Researcher: How does this starting design, an 83-residue minibinder, sit on its target, a eukaryotic E2 ubiquitin-conjugating enzyme?

Target: MGENLSPETVNSIMRQLKDLMQSPAEGIRVRVNEENVTDVFAELDGPADTPFEGGTFKMKLALPADYPNNPPKGFFTTKIFHPNIRQPSGEICVNTLKRDWQPTHGLRHILMVIRCLLIEPFPESALNEEAGKLLLEDYEEYFRRAKMYTNIHAKPETGKAEDAASASAASGGEKKLDKKKDKKKSLRRL

Starting binder: MTLAERAAARRGPLTPAEVRFLERIERVLDRIKRNPDKPPSRRRLRVLLRQLARFGMSKEELREILREIREARRRYGRRGRAQ

The predicted pose of the binder on its target:
């Protein structure tokens, strides 16, 4: 795994991770796996105005032995309902990540591509065909299902879920359809 | 001008990822223009317009985009209904 990377490549990866920690991309936090630099861990905040908003999604990049000649593979370890992300593996569509890859791009680029993918998927490259079909044909149902997954899988078990009843009243649209929070809170105390 | 060109004029050079993203938004808007039989979700339009605003488009530009969408849908709707 990381044993195949040259010292120069390892140093470049570490510099890129340091840069990402010092100047973070919006909604993205990276973490170094000092035991294996070919596994880059990241957390992505769900972008505003998407069904992922309010969620925190864990993911990893797996760097190939010939990195940077080929891009990293990406995997969401947090479950997500998204057209370009395979269930249950969490694999991000390889063609989406390879399409415009250049060896000079780096980790910041690929993480930004993945964040943009949460905002606007490629329905024509659907690994989750149901999600891709809904995105094209019934956006409200796509949004509802993706938001349900976010509330179930991408929220901390601390009751951090916002006051959805109050937000629904303000927006006039969304009901509280989420699963119960695991943090011993019974009913919402508005 | 394309959405990417408009954004670059407001914010300066865009990364390749940002260009691709705006091209994708433009394709979604074009699809909405060409499908008058399905009114677009208000939520979807809000998502798209907020992304354009984050790229520096003014309220006036966003209103113009909405006007263009309504106009295009009216033209395609006449074609599907009358012809």
């Amino acid at each position: 795994m990381g044993e195949n990377l040259s010292p120069e490549t390892v140093n470049s990866i570490m510099r890129q991770l340091k840069d990402l920690m010092q100047s973070p991309a919006e909604g993205i936090r990276v973490r170094v796996n000092e035991e294996n630099v070919t596994d880059v861990f990241a957390e992505l905040d769900g972008p505003a105005d998407t069904p992922f908003e309010g969620g925190t999604f864990k993911m990893k990049l797996a760097l190939p032995a010939d990195y940077p000649n080929n891009p990293p593979k990406g995997f969401f370890t947090t479950k997500i309902f998204h057209p370009n992300i395979r269930q249950p593996s969490g694999e991000i569509c390889v063609n989406t990540l390879k399409r415009d890859w250049q060896p000079t791009h780096g980790l910041r680029h690929i993480l930004m591509v993945i964040r943009c993918l949460l905002i606007e998927p490629f329905p024509e490259s659907a690994l989750n065909e149901e999600a891709g079909k809904l995105l094209l044909e019934d956006y409200e149902e796509y949004f509802r299902r993706a938001k349900m997954y976010t509330n179930i899988h991408a929220k901390p078990e601390t009751g951090k879920a916002e006051d959805a009843a109050s937000a629904s009243a303000a927006s006039g649209g969304e009901k509280k359809l989420d699963k119960k929070k695991d943090k011993k809170k019974s009913l919402r105390r508005l | 001008m394309t959405l990417a060109e408009r954004a670059a004029a407001r914010r300066g050079p865009l990364t390749p990822a940002e260009v691709r993203f705006l091209e994708r938004i433009e394709r979604v808007l074009d699809r909405i223009k060409r499908n008058p039989d399905k009114p677009p979700s208000r939520r979807r339009l809000r998502v798209l317009l907020r992304q354009l605003a984050r790229f520096g488009m003014s309220k006036e530009e966003l209103r113009e985009i909405l006007r263009e969408i309504r106009e295009a849908r009216r033209r395609y709707g006449r074609r599907g209904r009358a012809q």

Modeller: The structures and binding outcomes here all come from computation, with nothing measured. The binder's second helix lays F21 against target C116, I119 and E120, with R24 over E120 and F122. Its third helix sets Q51 against I119, while R43, R44, R50 and R54 form salt bridges with target E140, E120, D49 and E26, respectively.

Researcher: Will R to E at position 43 let the binder engage the target more strongly?

Modeller: No, far less strongly, by prediction. R43 lies against target Y139 and F143 beside E140, and the variant has no reliable pose. A carboxylate here probably repels E140.

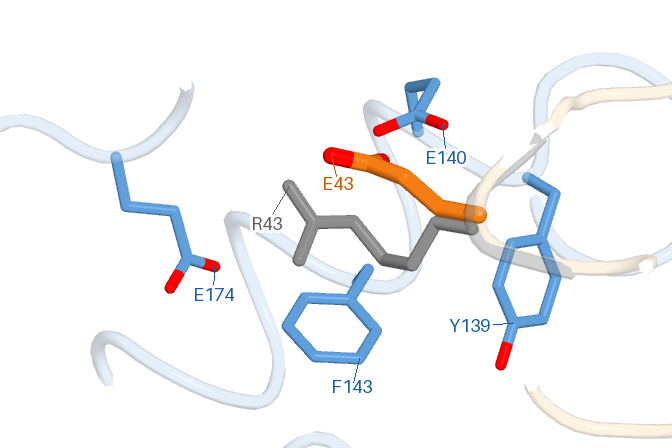
Binder R to E at position 43, overlaid on the earlier pose near Y139, E140 and F143, with the old side chain gray, the new orange and target residues blue. Only one of the repeated predictions is pictured each time, with dashes for its possible hydrogen bonds; the text goes by what most predictions agree on, which may be fewer bonds.

Researcher: Would ordering R to F at position 24 give me a better binder?

Modeller: No, a worse one is predicted. Its placement becomes uncertain. Phenylalanine might suit target F122, but it lacks the positive charge that plausibly complements E120.

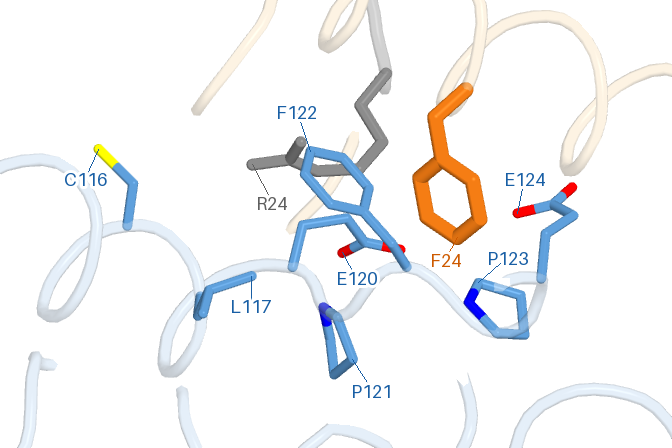
R to F at position 24, near target E120, F122 and E124.

Researcher: Imagine changing only Q to D at position 51. How would affinity compare?

Modeller: Predicted affinity is far lower, with no dependable pose. Q51 rests on target I119, and aspartate likely fits poorly, being shorter and bringing negative charge toward target D49.

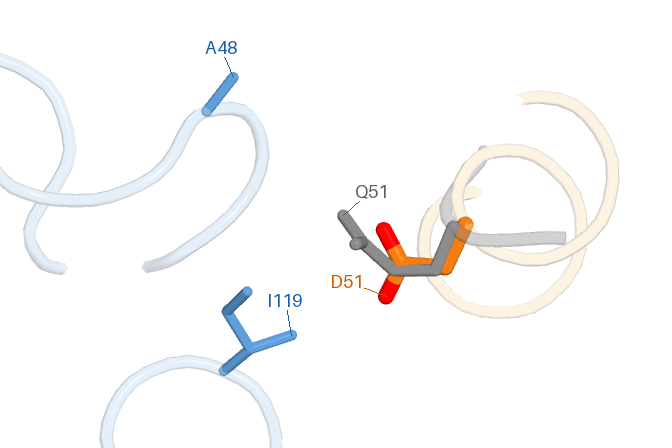
Q to D at position 51, overlaid on the earlier pose beside target A48 and I119.

Researcher: Will R to F at position 43 strengthen engagement?

Modeller: No, the prediction is weaker binding, with uncertain placement. A rigid ring may fit against target Y139 and F143 less readily than arginine's flexible chain.

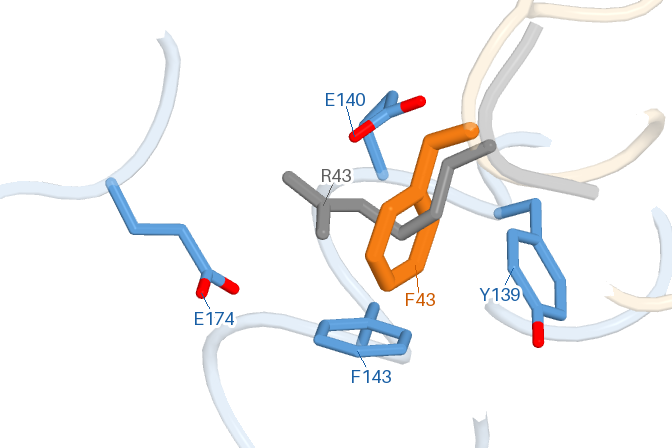
R to F at position 43, overlaid on the earlier pose near target Y139, E140 and F143.

Researcher: Would R to I at position 42 make a better binder?

Modeller: No, an equivalent one is expected. R42, in the third helix, has no consistent partner. Isoleucine meets K183 and S186 in the target's tail, without apparent benefit.

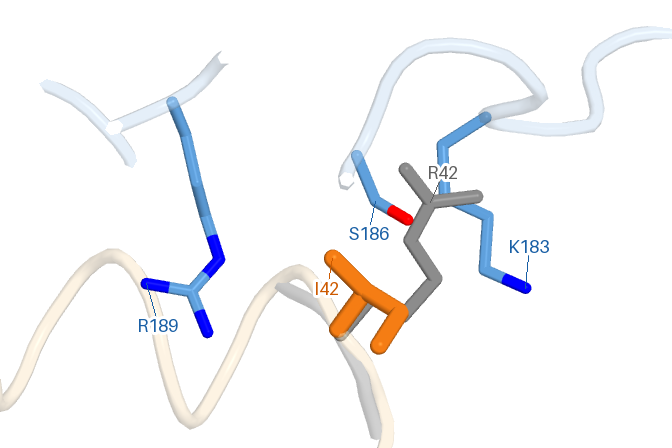
R to I at position 42, with the old binder overlaid on the new pose near target K183 and S186.

Researcher: Suppose the only difference is R to K at position 54. What happens to affinity?

Modeller: Modelled affinity is roughly unchanged. Lysine keeps the salt bridge to target E26 and the like-charge proximity to R115, so either basic residue seems adequate.

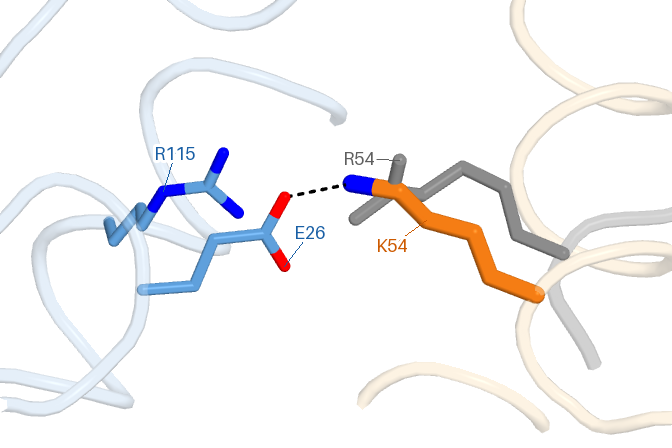
R to K at position 54, with target E26 and R115.

Researcher: Will F to E at position 21 make it bind more strongly?

Modeller: No, much less strongly in the prediction, and no convincing pose emerges. The substitution presumably forces a charge onto the nonpolar target C116 and I119, next to acidic E120.

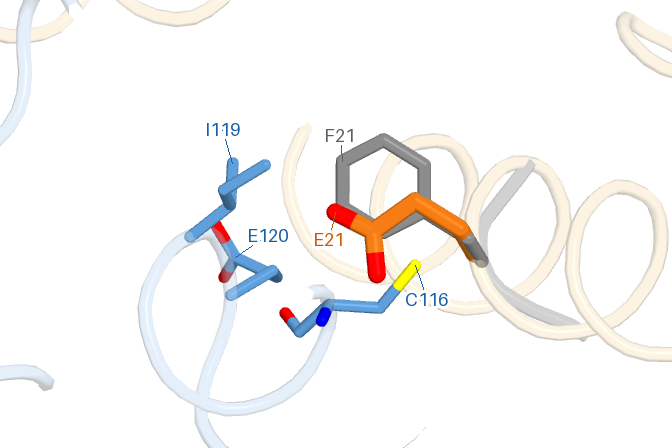
F to E at position 21, overlaid on the earlier pose against target C116, I119 and E120.

Researcher: Would ordering D to G at position 37 get me a better binder?

Modeller: Yes, a far better one is predicted, and it becomes the best design so far. Neither residue at this loop position steadily touches the target. Elsewhere, binder R20 trades its D100 salt bridge for a hydrogen bond to the T96 backbone and packing on V113, while R43 adds packing on E140. Glycine may let the loop settle the helices differently, though the contacts don't establish the cause.

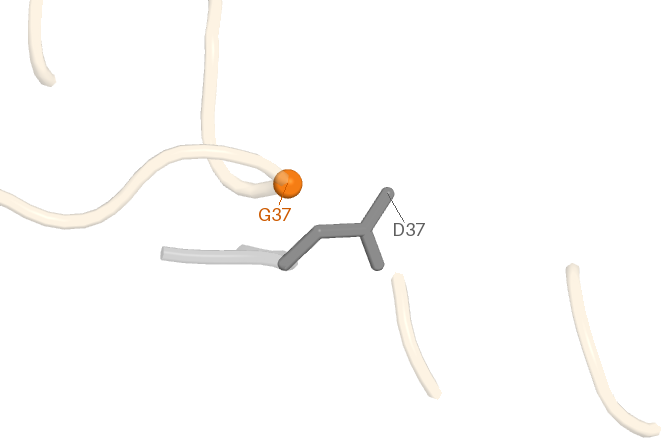
D to G at position 37, with no target residue close enough to draw.

Researcher: With G37 kept, how would V to F at position 47 affect affinity?

Modeller: Computed affinity drops sharply, leaving no trustworthy pose. V47, in the third helix, sits against target D49, where a large ring probably lacks room.

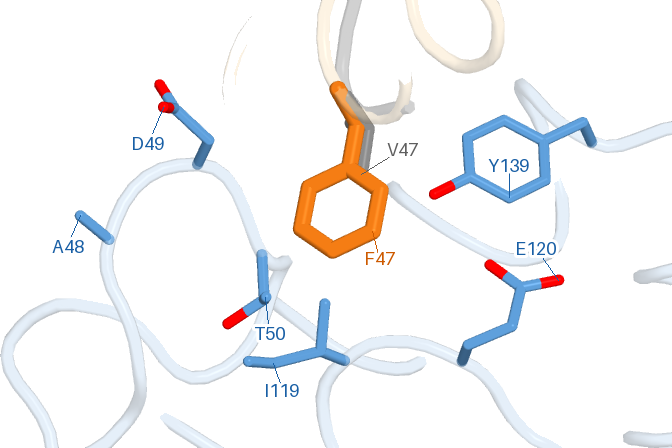
V to F at position 47, overlaid on the earlier pose near target D49, I119 and Y139.

Researcher: Will R to M at position 44 tighten binding?

Modeller: No, predicted binding is much weaker. Methionine retains contact with target Y139 and touches E137, but the E120 salt bridge disappears and the binder sits differently. That charge pair likely helps fix its orientation.

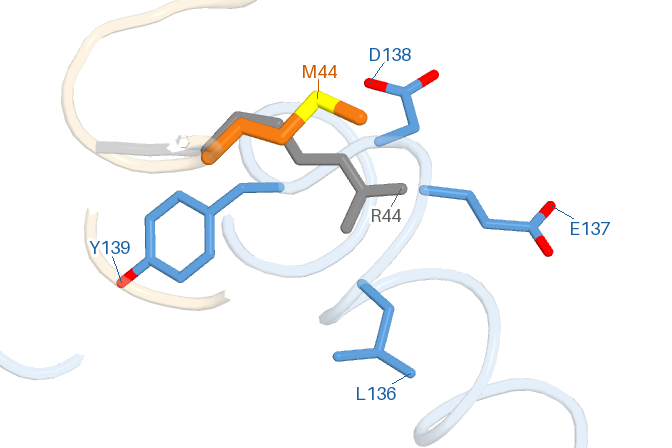
R to M at position 44, with the old binder overlaid on the new pose near target E137 and Y139.

Researcher: Would R to M at position 54 be a better binder to order?

Modeller: No, it is expected to be far worse, and its pose is unresolved. Methionine cannot pair with target E26. Since lysine is tolerated, positive charge appears to matter here.

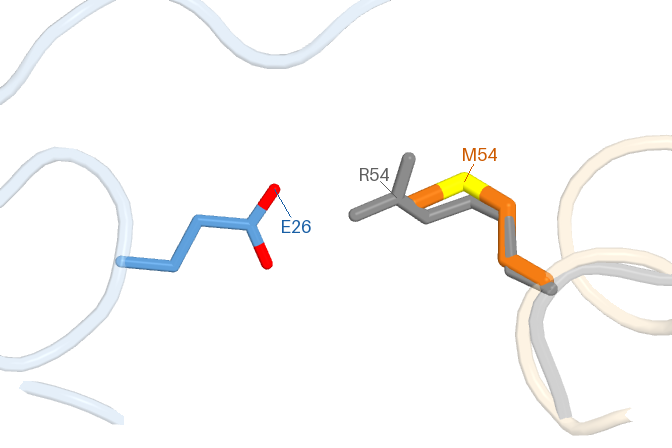
R to M at position 54, overlaid on the earlier pose near target E26.

Researcher: Imagine only I to V at position 25. How does affinity compare?

Modeller: It is comparable in the prediction. Neither side chain at this second-helix position makes lasting target contact, so trimming it seems to cost little.

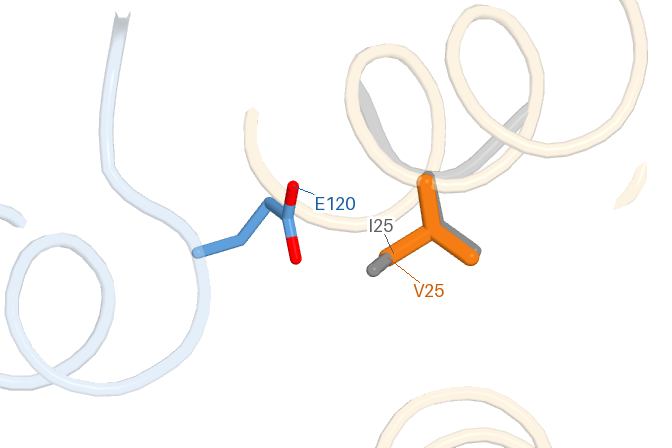
I to V at position 25, with target E120.

Researcher: Will F to W at position 21 strengthen engagement?

Modeller: No, modelled binding weakens greatly, without a credible pose. Tryptophan is hydrophobic, but probably too large for the space phenylalanine occupies against target C116 and I119.

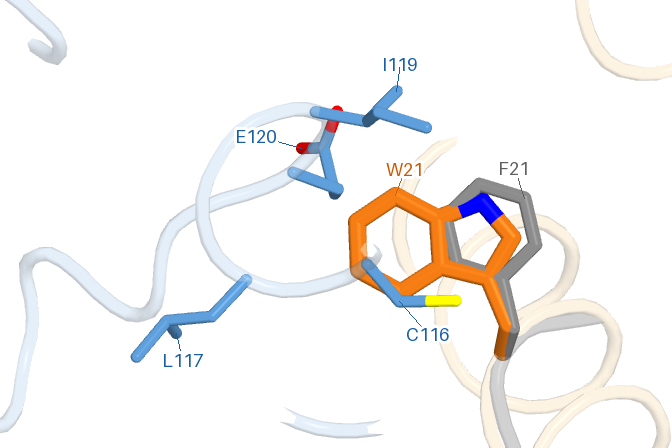
F to W at position 21, overlaid on the earlier pose near target C116, I119 and E120.

Researcher: Would ordering Q to R at position 51 improve on what I have?

Modeller: Yes, a better binder is predicted, now the best design so far. Arginine keeps the packing on target I119 and adds a hydrogen bond to the A48 backbone. Its reach and positive charge plausibly suit this acidic loop.

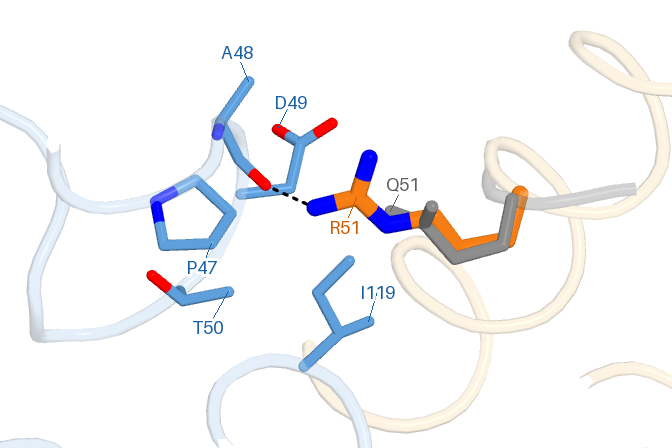
Q to R at position 51, with target A48, D49 and I119.

Researcher: Keeping G37 and R51, what would F to L at position 21 do to affinity?

Modeller: Predicted affinity is higher, making this the best design so far. Leucine still covers target C116 and I119. Binder T15 gains contact with M112 and A17 with V113, while P16 leaves H105. Binder R20 regains D100, giving up hydrogen bonds to the T96 and R99 backbone. The smaller side chain may let the helix seat more comfortably.

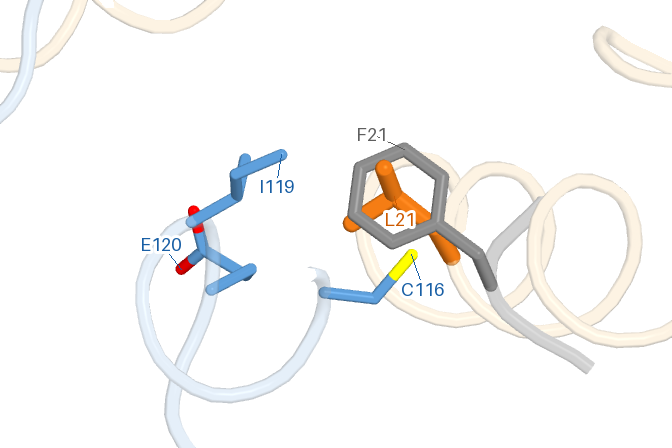
F to L at position 21, against target C116, I119 and E120.

Researcher: On that design, will R to L at position 43 make binding stronger?

Modeller: No, it is predicted to bind about as strongly, so R43 stays. Leucine loses the salt bridge but still lies against target Y139, E140 and F143. In this background, packing apparently matters more than positive charge.

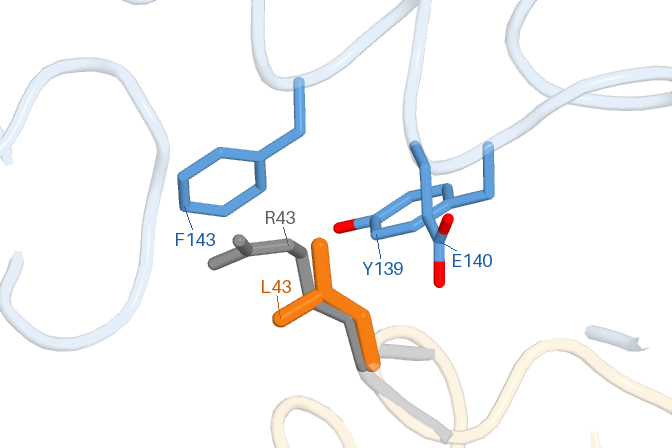
R to L at position 43, against target Y139, E140 and F143.

Researcher: Which design is best overall, and what does this target want?

Modeller: The one combining L21, G37 and R51, which has a confidently modelled interface and is predicted to bind far better than the start.

Final binder: MTLAERAAARRGPLTPAEVRLLERIERVLDRIKRNPGKPPSRRRLRVLLRRLARFGMSKEELREILREIREARRRYGRRGRAQ

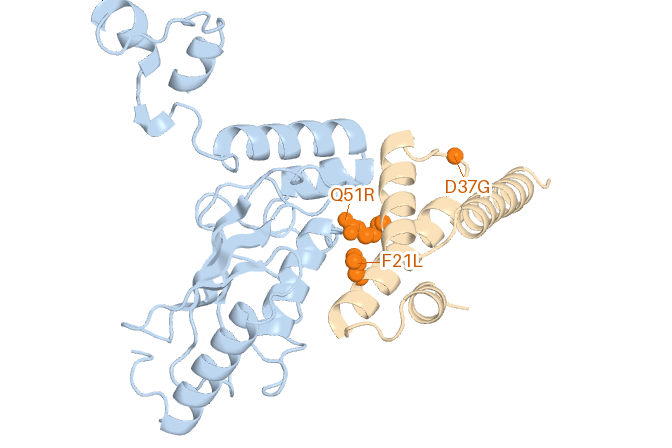
The final complex, with the target pale blue, the binder pale orange and side chains that differ from the start as orange spheres.

Modeller: The predictions favor a modest hydrophobic side chain at binder position 21 against target C116 and I119, surrounded by basic residues that meet the target's acids. Binder R44 pairs with E120, R24 with E124, R20 with D100, and R50 with D49. Position 54 favors arginine or lysine, with R54 pairing with D49 in the final model.

Position 51 favors arginine, spanning target I119 and the A48 backbone, and position 43 accepts arginine or leucine against Y139 and F143. Glycine is favored at loop position 37, despite making no steady contact.

The predictions argue against acidic residues at binder positions 21, 43 and 51, tryptophan at 21, phenylalanine at 24, 43 and 47, and methionine in place of the charges at 44 and 54.